This record follows a nanobody, a single-domain antibody fragment, modelled against a DUF3006 family protein from Natronomonas, a genus of salt-loving archaea. The structures here were computed, and so was every verdict on binding; nothing was measured.

Target sequence: MTLLSGSAVAADAGDTAVVDQVGEEYALIFVEEGGQQEGRLVETTELPEEGRHANAVLREVDGEWTYDEAETERRYEAAQSRFDELSEDL

Starting nanobody sequence: QVQLQESGGGLVQAGGSLKLSCTASGLTFSNYIMGWFRQIARKKREFVASIGPGGTRINYLDSVKGRFIISRDDAKNTLYLQMNSLKPEDTAVYYCAAVAVFGGPGSGPNLEYWGQGTQVTVSS

In silico complex, binder last:
């Protein structure tokens, strides 16, 4: 496939973020870029309602954050598996 | 630096109750899976209960289900374990543990933190 989406991709296209804290007016999210994380304050209403909670995984699509339920569940399961392994390591 | 500190252990008669606390510092407590493990003398440390961010995803060891209640107060960075109807077999050192959810499994092998433990002794 050529770059048919082939116009310059917006700098934030395809970004992933994780919600850290959700306030009444603002939320703190961490945007994951190239193995690094950058904290950003955004208006809470800019977040999808389903993703207005800690550890929600967000995907940037066309300049808007969307909630990625599957990846959110996957990360919880991975963390829970790590927790379960703690008893086996004793 | 991260610290987890347990309190509330002690000696209690069978059928009694205790409430354990675990206060955390040096981490964004609300983002962690928190839980309790216990070590009965010379046995493997076993899972007791866990509670996810926002008080969701609560799990219990089958033998404590219905007797123990895990809870968290994120405003106080504190995890609790209410232990009711205690039995001599609940005698153990109880440990608080925390595992980060965000950051994923690729963050390295030491994504967990442990407290120092608090002794619970249940007499017949």
């Amino acid at each position: 496939m050529t770059l048919l989406s082939g116009s310059a991709v917006a700098a934030d296209a395809g970004d992933t973020a994780v919600v850290d804290q959700v306030g009444e007016e603002y939320a703190l999210i961490f945007v994951e870029e190239g193995g690094q994380q950058e904290g950003r304050l955004v208006e809470t209403t800019e977040l999808p309602e389903e993703g207005r909670h800690a550890n929600a995984v967000l995907r940037e699509v066309d300049g808007e954050w969307t909630y990625d339920e599957a990846e959110t569940e996957r990360r919880y399961e991975a963390a829970q598996s790590r927790f379960d392994e703690l008893s086996e390591d004793l | 630096q991260v610290q987890l500190q347990e309190s509330g252990g002690g000696l209690v008669q069978a059928g009694g109750s205790l409430k354990l606390s675990c206060t955390a510092s040096g981490l964004t407590f609300s983002n962690y899976i928190m839980g309790w493990f216990r070590q009965i003398a010379r046995k493997k440390r076993e899972f007791v209960a866990s509670i996810g961010p926002g008080g969701t995803r609560i799990n219990y060891l089958d033998s404590v289900k219905g007797r123990f209640i895990i809870s968290r107060d994120d405003a106080k960075n504190t995890l609790y374990l209410q232990m009711n109807s205690l039995k001599p077999e609940d005698t153990a050192v109880y440990y608080c543990a925390a595992v980060a959810v965000f950051g994923g499994p690729g963050s390295g092998p030491n994504l967990e933190y442990w407290g120092q433990g608090t002794q619970v002794t249940v007499s017949s």

Residues were numbered sequentially along each chain, not by an antibody scheme. The nanobody sat mainly against the target's helical stretch from E73 to E88, with further contacts at D20, N55 and L90. From the binder's first binding loop (CDR1), N31 hydrogen-bonded to target D20 and I33 lay against A79, Q80 and F83. In CDR2, R57 formed a salt bridge with target E73 and also contacted Y76. CDR3 supplied V99, against A79, R82 and F83, and V101, against N55, Y76 and A79. Framework residues F37, F47 and W114 added hydrophobic contacts, chiefly with F83 and L86.

The first substitution was E112->G, near the end of CDR3. E112 rested against target L86, a charged side chain beside a greasy one. The change was predicted to be advantageous, and this design became the parent. G112 only grazed L86, while binder K44 gained a salt bridge with target E88 and V99 reached L86. Removing a bulky charged side chain from a hydrophobic neighbor probably helped.

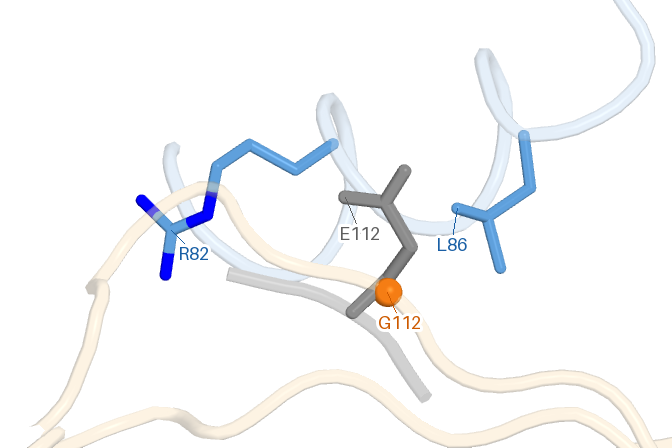
E112->G in close-up, with the old side chain in gray, the new residue in orange and target residues R82 and L86 in blue. Throughout, dashed lines are the polar contacts of just the one model drawn; the text goes by what most predictions agree on, which may be fewer bonds.

Next came P53->N in CDR2, where P53 lay against target Y76. The substitution was predicted to be severely damaging, and the parent was kept. The model no longer placed the interface with confidence, so N53's contacts could not be read. Loss of proline's rigid, nonpolar ring is one plausible reason.

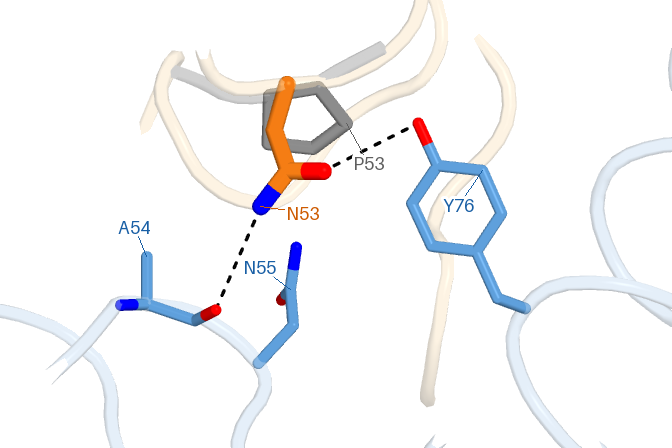
P53->N in close-up, with target residues A54, N55 and Y76.

Two substitutions were then made together: G35->S, at the end of CDR1, and R57->G, in CDR2. G35 just reached target F83, whereas R57 held its salt bridge with E73 and its contact with Y76. The pair was predicted to be severely damaging, so the parent stood. Neither new residue had a reliably modelled position. Glycine cannot replace arginine's charge, but this design could not divide the blame between the two changes.

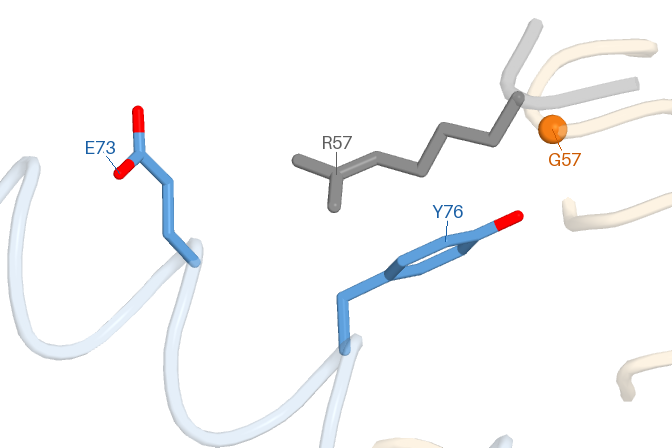
R57->G in close-up, with target residues E73 and Y76.

V101->I altered a CDR3 residue nestled against target N55, Y76 and A79. It was predicted to be advantageous and was carried forward as the new parent. I101 kept all three contacts, and the backbone of binder S30 gained a hydrogen bond to N55. The K44 salt bridge with E88 and P53's contact with Y76 both disappeared. Isoleucine's extra carbon may simply have filled this largely hydrophobic spot better.

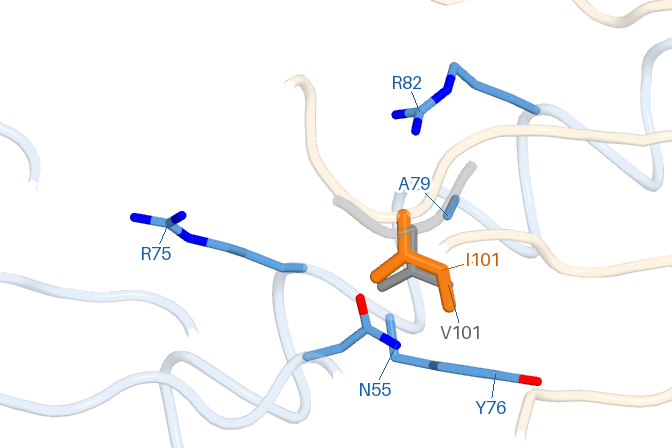
V101->I in close-up, with target residues N55, R75, Y76, A79 and R82.

The same kind of enlargement was made two residues earlier, V99->I. V99 touched target A79, R82, F83 and L86. Here the substitution was predicted to be severely damaging, and the parent remained. I99 kept all four contacts, while S30's hydrogen bond to N55 and binder F37's contact with L86 were lost. The added bulk may have fitted poorly, though the contacts at position 99 itself showed no clear fault.

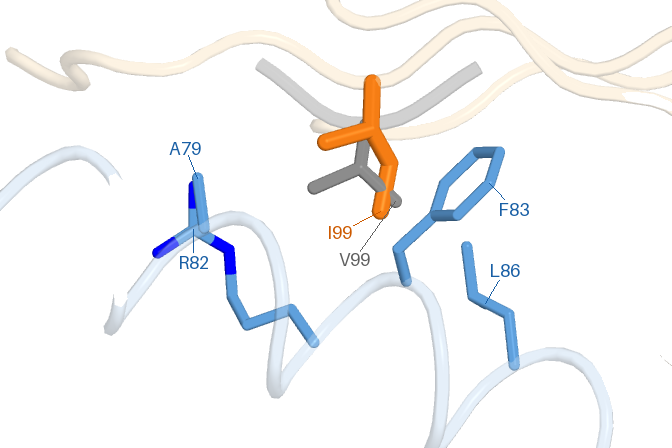
V99->I in close-up, with target residues A79, R82, F83 and L86.

Attention returned to position 112 with G112->L. The parent's glycine only brushed target L86. Leucine was predicted to be severely damaging there, and the parent was retained. L112 did gain a hydrophobic contact with L86, but V99 lost its own contact with that residue and S30 lost its hydrogen bond to N55. A bulky side chain at 112 probably disturbed its surroundings, even without a charge.

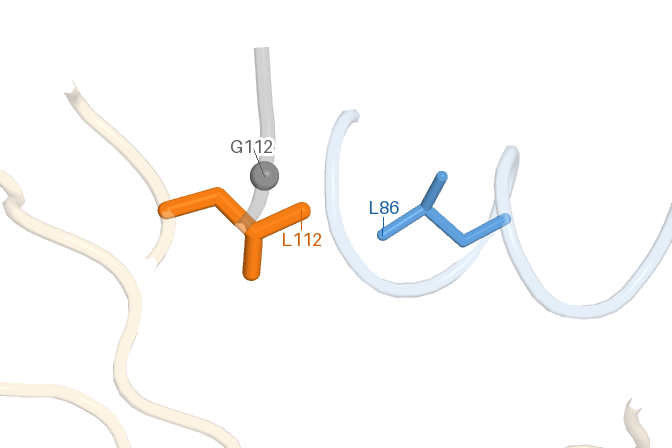
G112->L in close-up, with target residue L86.

N31->R placed a longer, positively charged side chain in CDR1, where the parent's N31 made only slight contact with target N55. The substitution was predicted to be tolerated, with no meaningful change, and the parent was not replaced. R31 formed a salt bridge with target D20, as its opposite charge would suggest, but that contact brought no clear predicted gain.

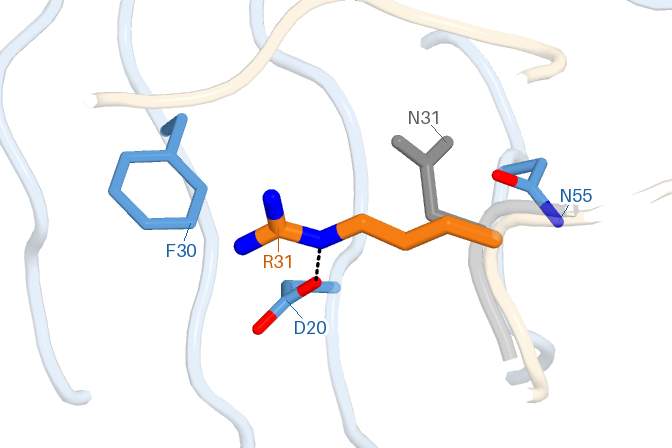
N31->R in close-up, with target residues D20, F30 and N55.

In CDR3, A100->Q changed a residue whose backbone hydrogen-bonded to target R82. The design was predicted to be plainly damaging, though not among the most severe cases, and the parent stayed in place. Q100 kept the same backbone hydrogen bond, so the contacts did not explain the loss.

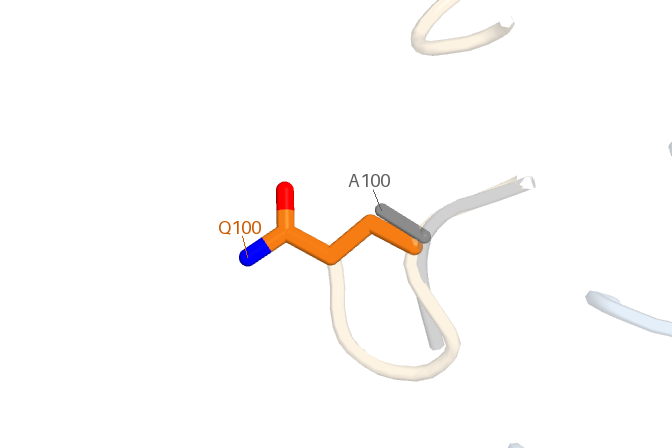
A100->Q in close-up; no target residue is close enough to be drawn.

The next design joined I33->R in CDR1 with T56->S in CDR2. I33 lay against target Y76, A79, Q80 and F83, while T56 touched Y76 only at its edge. Together they were predicted to be severely damaging, and the parent was kept. Neither replacement could be placed dependably in the model. Putting a charge in I33's mostly hydrophobic surroundings is a likely contributor, but the two effects were not separated.

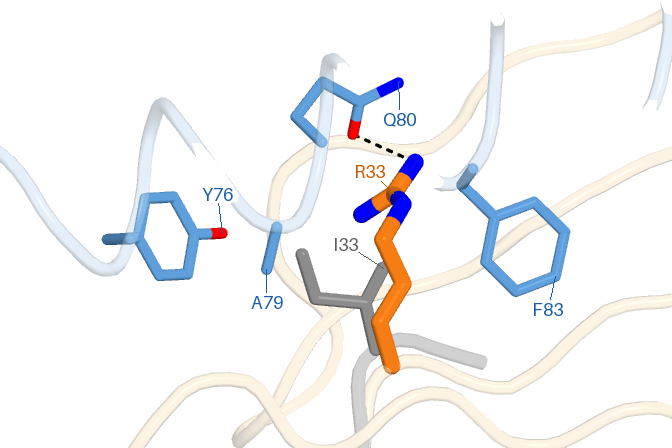
I33->R in close-up, with target residues Y76, A79, Q80 and F83.

I51->S exchanged a greasy CDR2 residue for a small polar one. I51 made only marginal contact with target Y76. The substitution was predicted to be tolerated, neither better nor worse, so the parent was unchanged. S51 had no lasting contact with the target, which fits a position that contributed little directly.

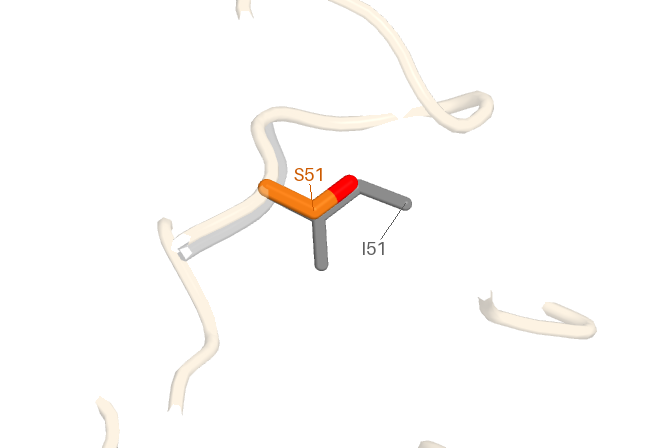
I51->S in close-up; no target residue is close enough to be drawn.

T56->I tested a larger, nonpolar side chain at the CDR2 position that just met target Y76. It was predicted to be damaging, to a clear but not extreme degree, and the parent held. I56 still only skimmed Y76. Elsewhere, binder P105 lost its contact with target F30, but the contacts gave no firm reason for the result.

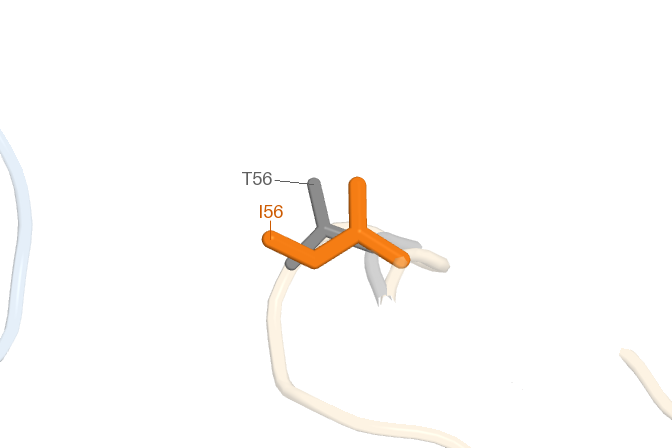
T56->I in close-up; no target residue is close enough to be drawn.

V99->F brought an aromatic ring to the CDR3 position that contacted target A79, R82, F83 and L86. This too was predicted to be severely damaging, and the parent survived. The model gave no trustworthy placement for F99. As with isoleucine, the likeliest problem was size: the site seemed to have little room for anything larger than valine.

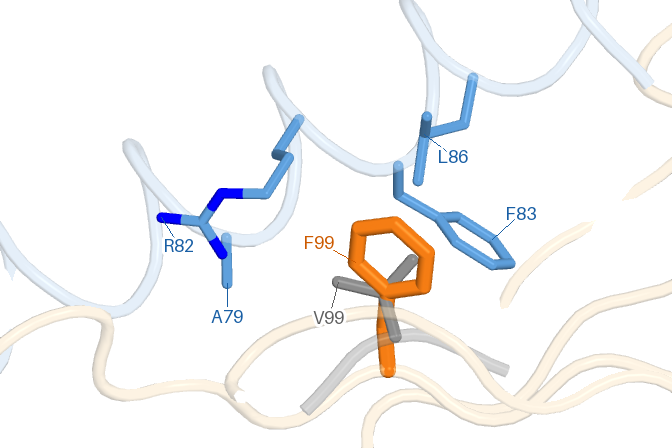
V99->F in close-up, with target residues A79, R82, F83 and L86.

R57->G was now made alone, removing the side chain that formed a salt bridge with target E73 and lay against Y76. By itself it was predicted to be severely damaging, and the parent was retained. G57's contacts could not be assigned reliably. Losing the positive charge opposite E73, together with the rest of the side chain, is the probable cause.

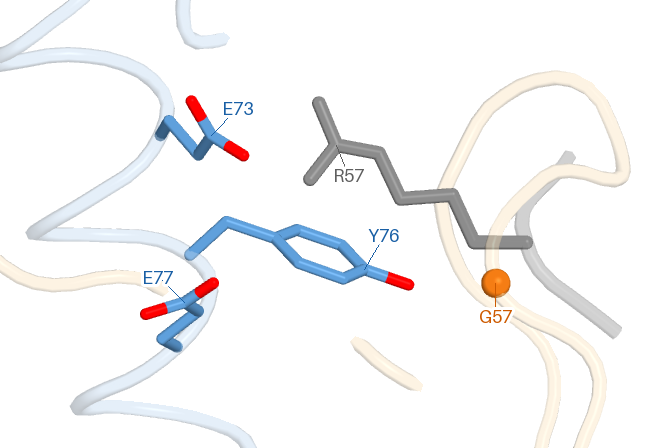
R57->G in close-up, with target residues E73, Y76 and E77.

A100->R revisited the residue whose backbone hydrogen-bonded to target R82. It was predicted to be tolerated, on a par with the parent, which was therefore kept. R100 exchanged that hydrogen bond for a salt bridge with target D20. Binder N31 gained hydrogen bonds to D20 and N55, while F102 lost its contact with F30. The new charge pairing may have offset what was lost.

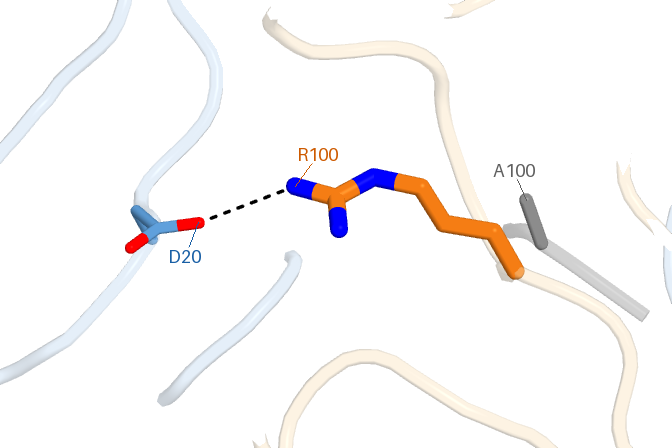
A100->R in close-up, with target residue D20.

N31->R was then combined with F102->Q in CDR3. N31 barely met target N55, and F102 lay against V18 and F30. The pair was predicted to be advantageous, and this design became the parent. R31 formed a salt bridge with D20; Q102 gave up the hydrophobic contacts and came just within reach of R75. Since R31 alone had brought no clear gain, the benefit may depend on Q102 or on the pairing, but Q102 was not tested alone.

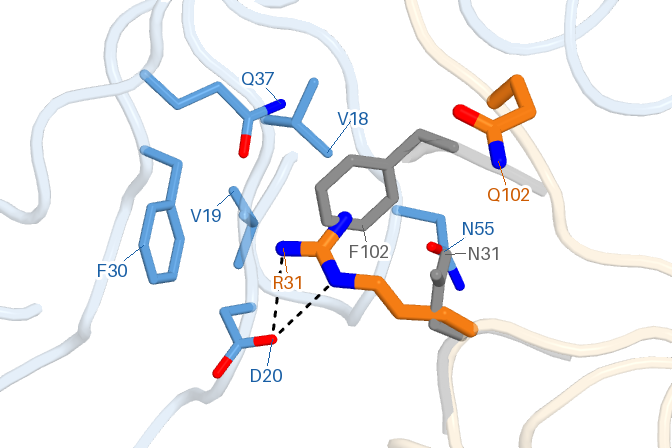
N31->R and F102->Q in close-up, with target residues V18, V19, D20, F30, Q37 and N55.

G104->A added a single methyl group in CDR3, at a glycine with no steady contact with the target. It was predicted to be tolerated, leaving the parent in place. A104 came only marginally near target Q37. R31 gained a hydrogen bond to N55, and Q102 made fuller contact with R75, yet these additions did not amount to a predicted improvement.

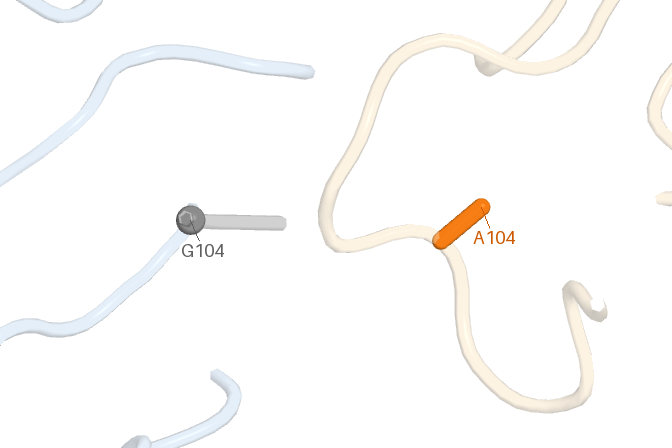
G104->A in close-up, with the old binder laid onto the new pose; no target residue is close enough to be drawn.

R57->Y replaced the arginine that paired with target E73 and contacted Y76 with an aromatic residue. It was predicted to be severely damaging, and the parent stood. Y57 kept the contact with Y76 but lost the salt bridge, which suggests that the aromatic contact could not make up for the missing positive charge.

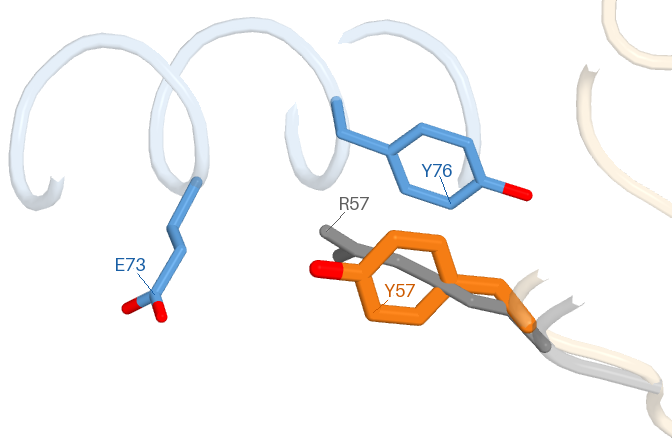
R57->Y in close-up, with target residues E73 and Y76.

The best design overall was the one carrying N31->R, V101->I, F102->Q and E112->G, predicted to be far more favorable than the starting nanobody.

Best nanobody sequence: QVQLQESGGGLVQAGGSLKLSCTASGLTFSRYIMGWFRQIARKKREFVASIGPGGTRINYLDSVKGRFIISRDDAKNTLYLQMNSLKPEDTAVYYCAAVAIQGGPGSGPNLGYWGQGTQVTVSS

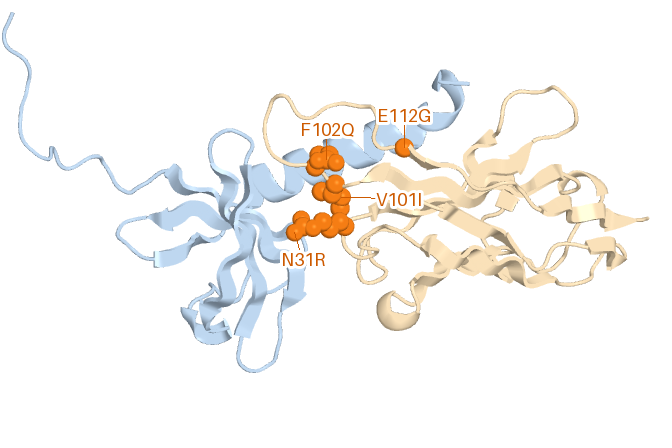
The whole final complex, with the target in pale blue, the binder in pale orange and the side chains that differ from the start as orange spheres.

The predictions favor a binder that sets a compact hydrophobic surface against the target's Y76, A79, F83 and L86, with positive charges placed to meet its acidic residues. Position 57 has the clearest requirement: arginine, facing E73, since both glycine and tyrosine were heavily penalized. Position 99 favors valine over the larger isoleucine or phenylalanine, whereas 101 favors isoleucine over valine. Position 112 favors glycine over either glutamate or leucine. At 33, isoleucine appears valuable, although its replacement by arginine was tested only alongside T56->S. Proline is favored at 53, for reasons less certain than its contact with Y76, which later vanished without a predicted penalty. Arginine at 31 can pair with D20, but its advantage appeared only together with glutamine at 102. Position 100 accepts alanine or arginine better than glutamine, and 51 and 104 tolerated the small changes tried. What to avoid, on these predictions, is extra bulk at 99 or 112, and the loss of positive charge at 57.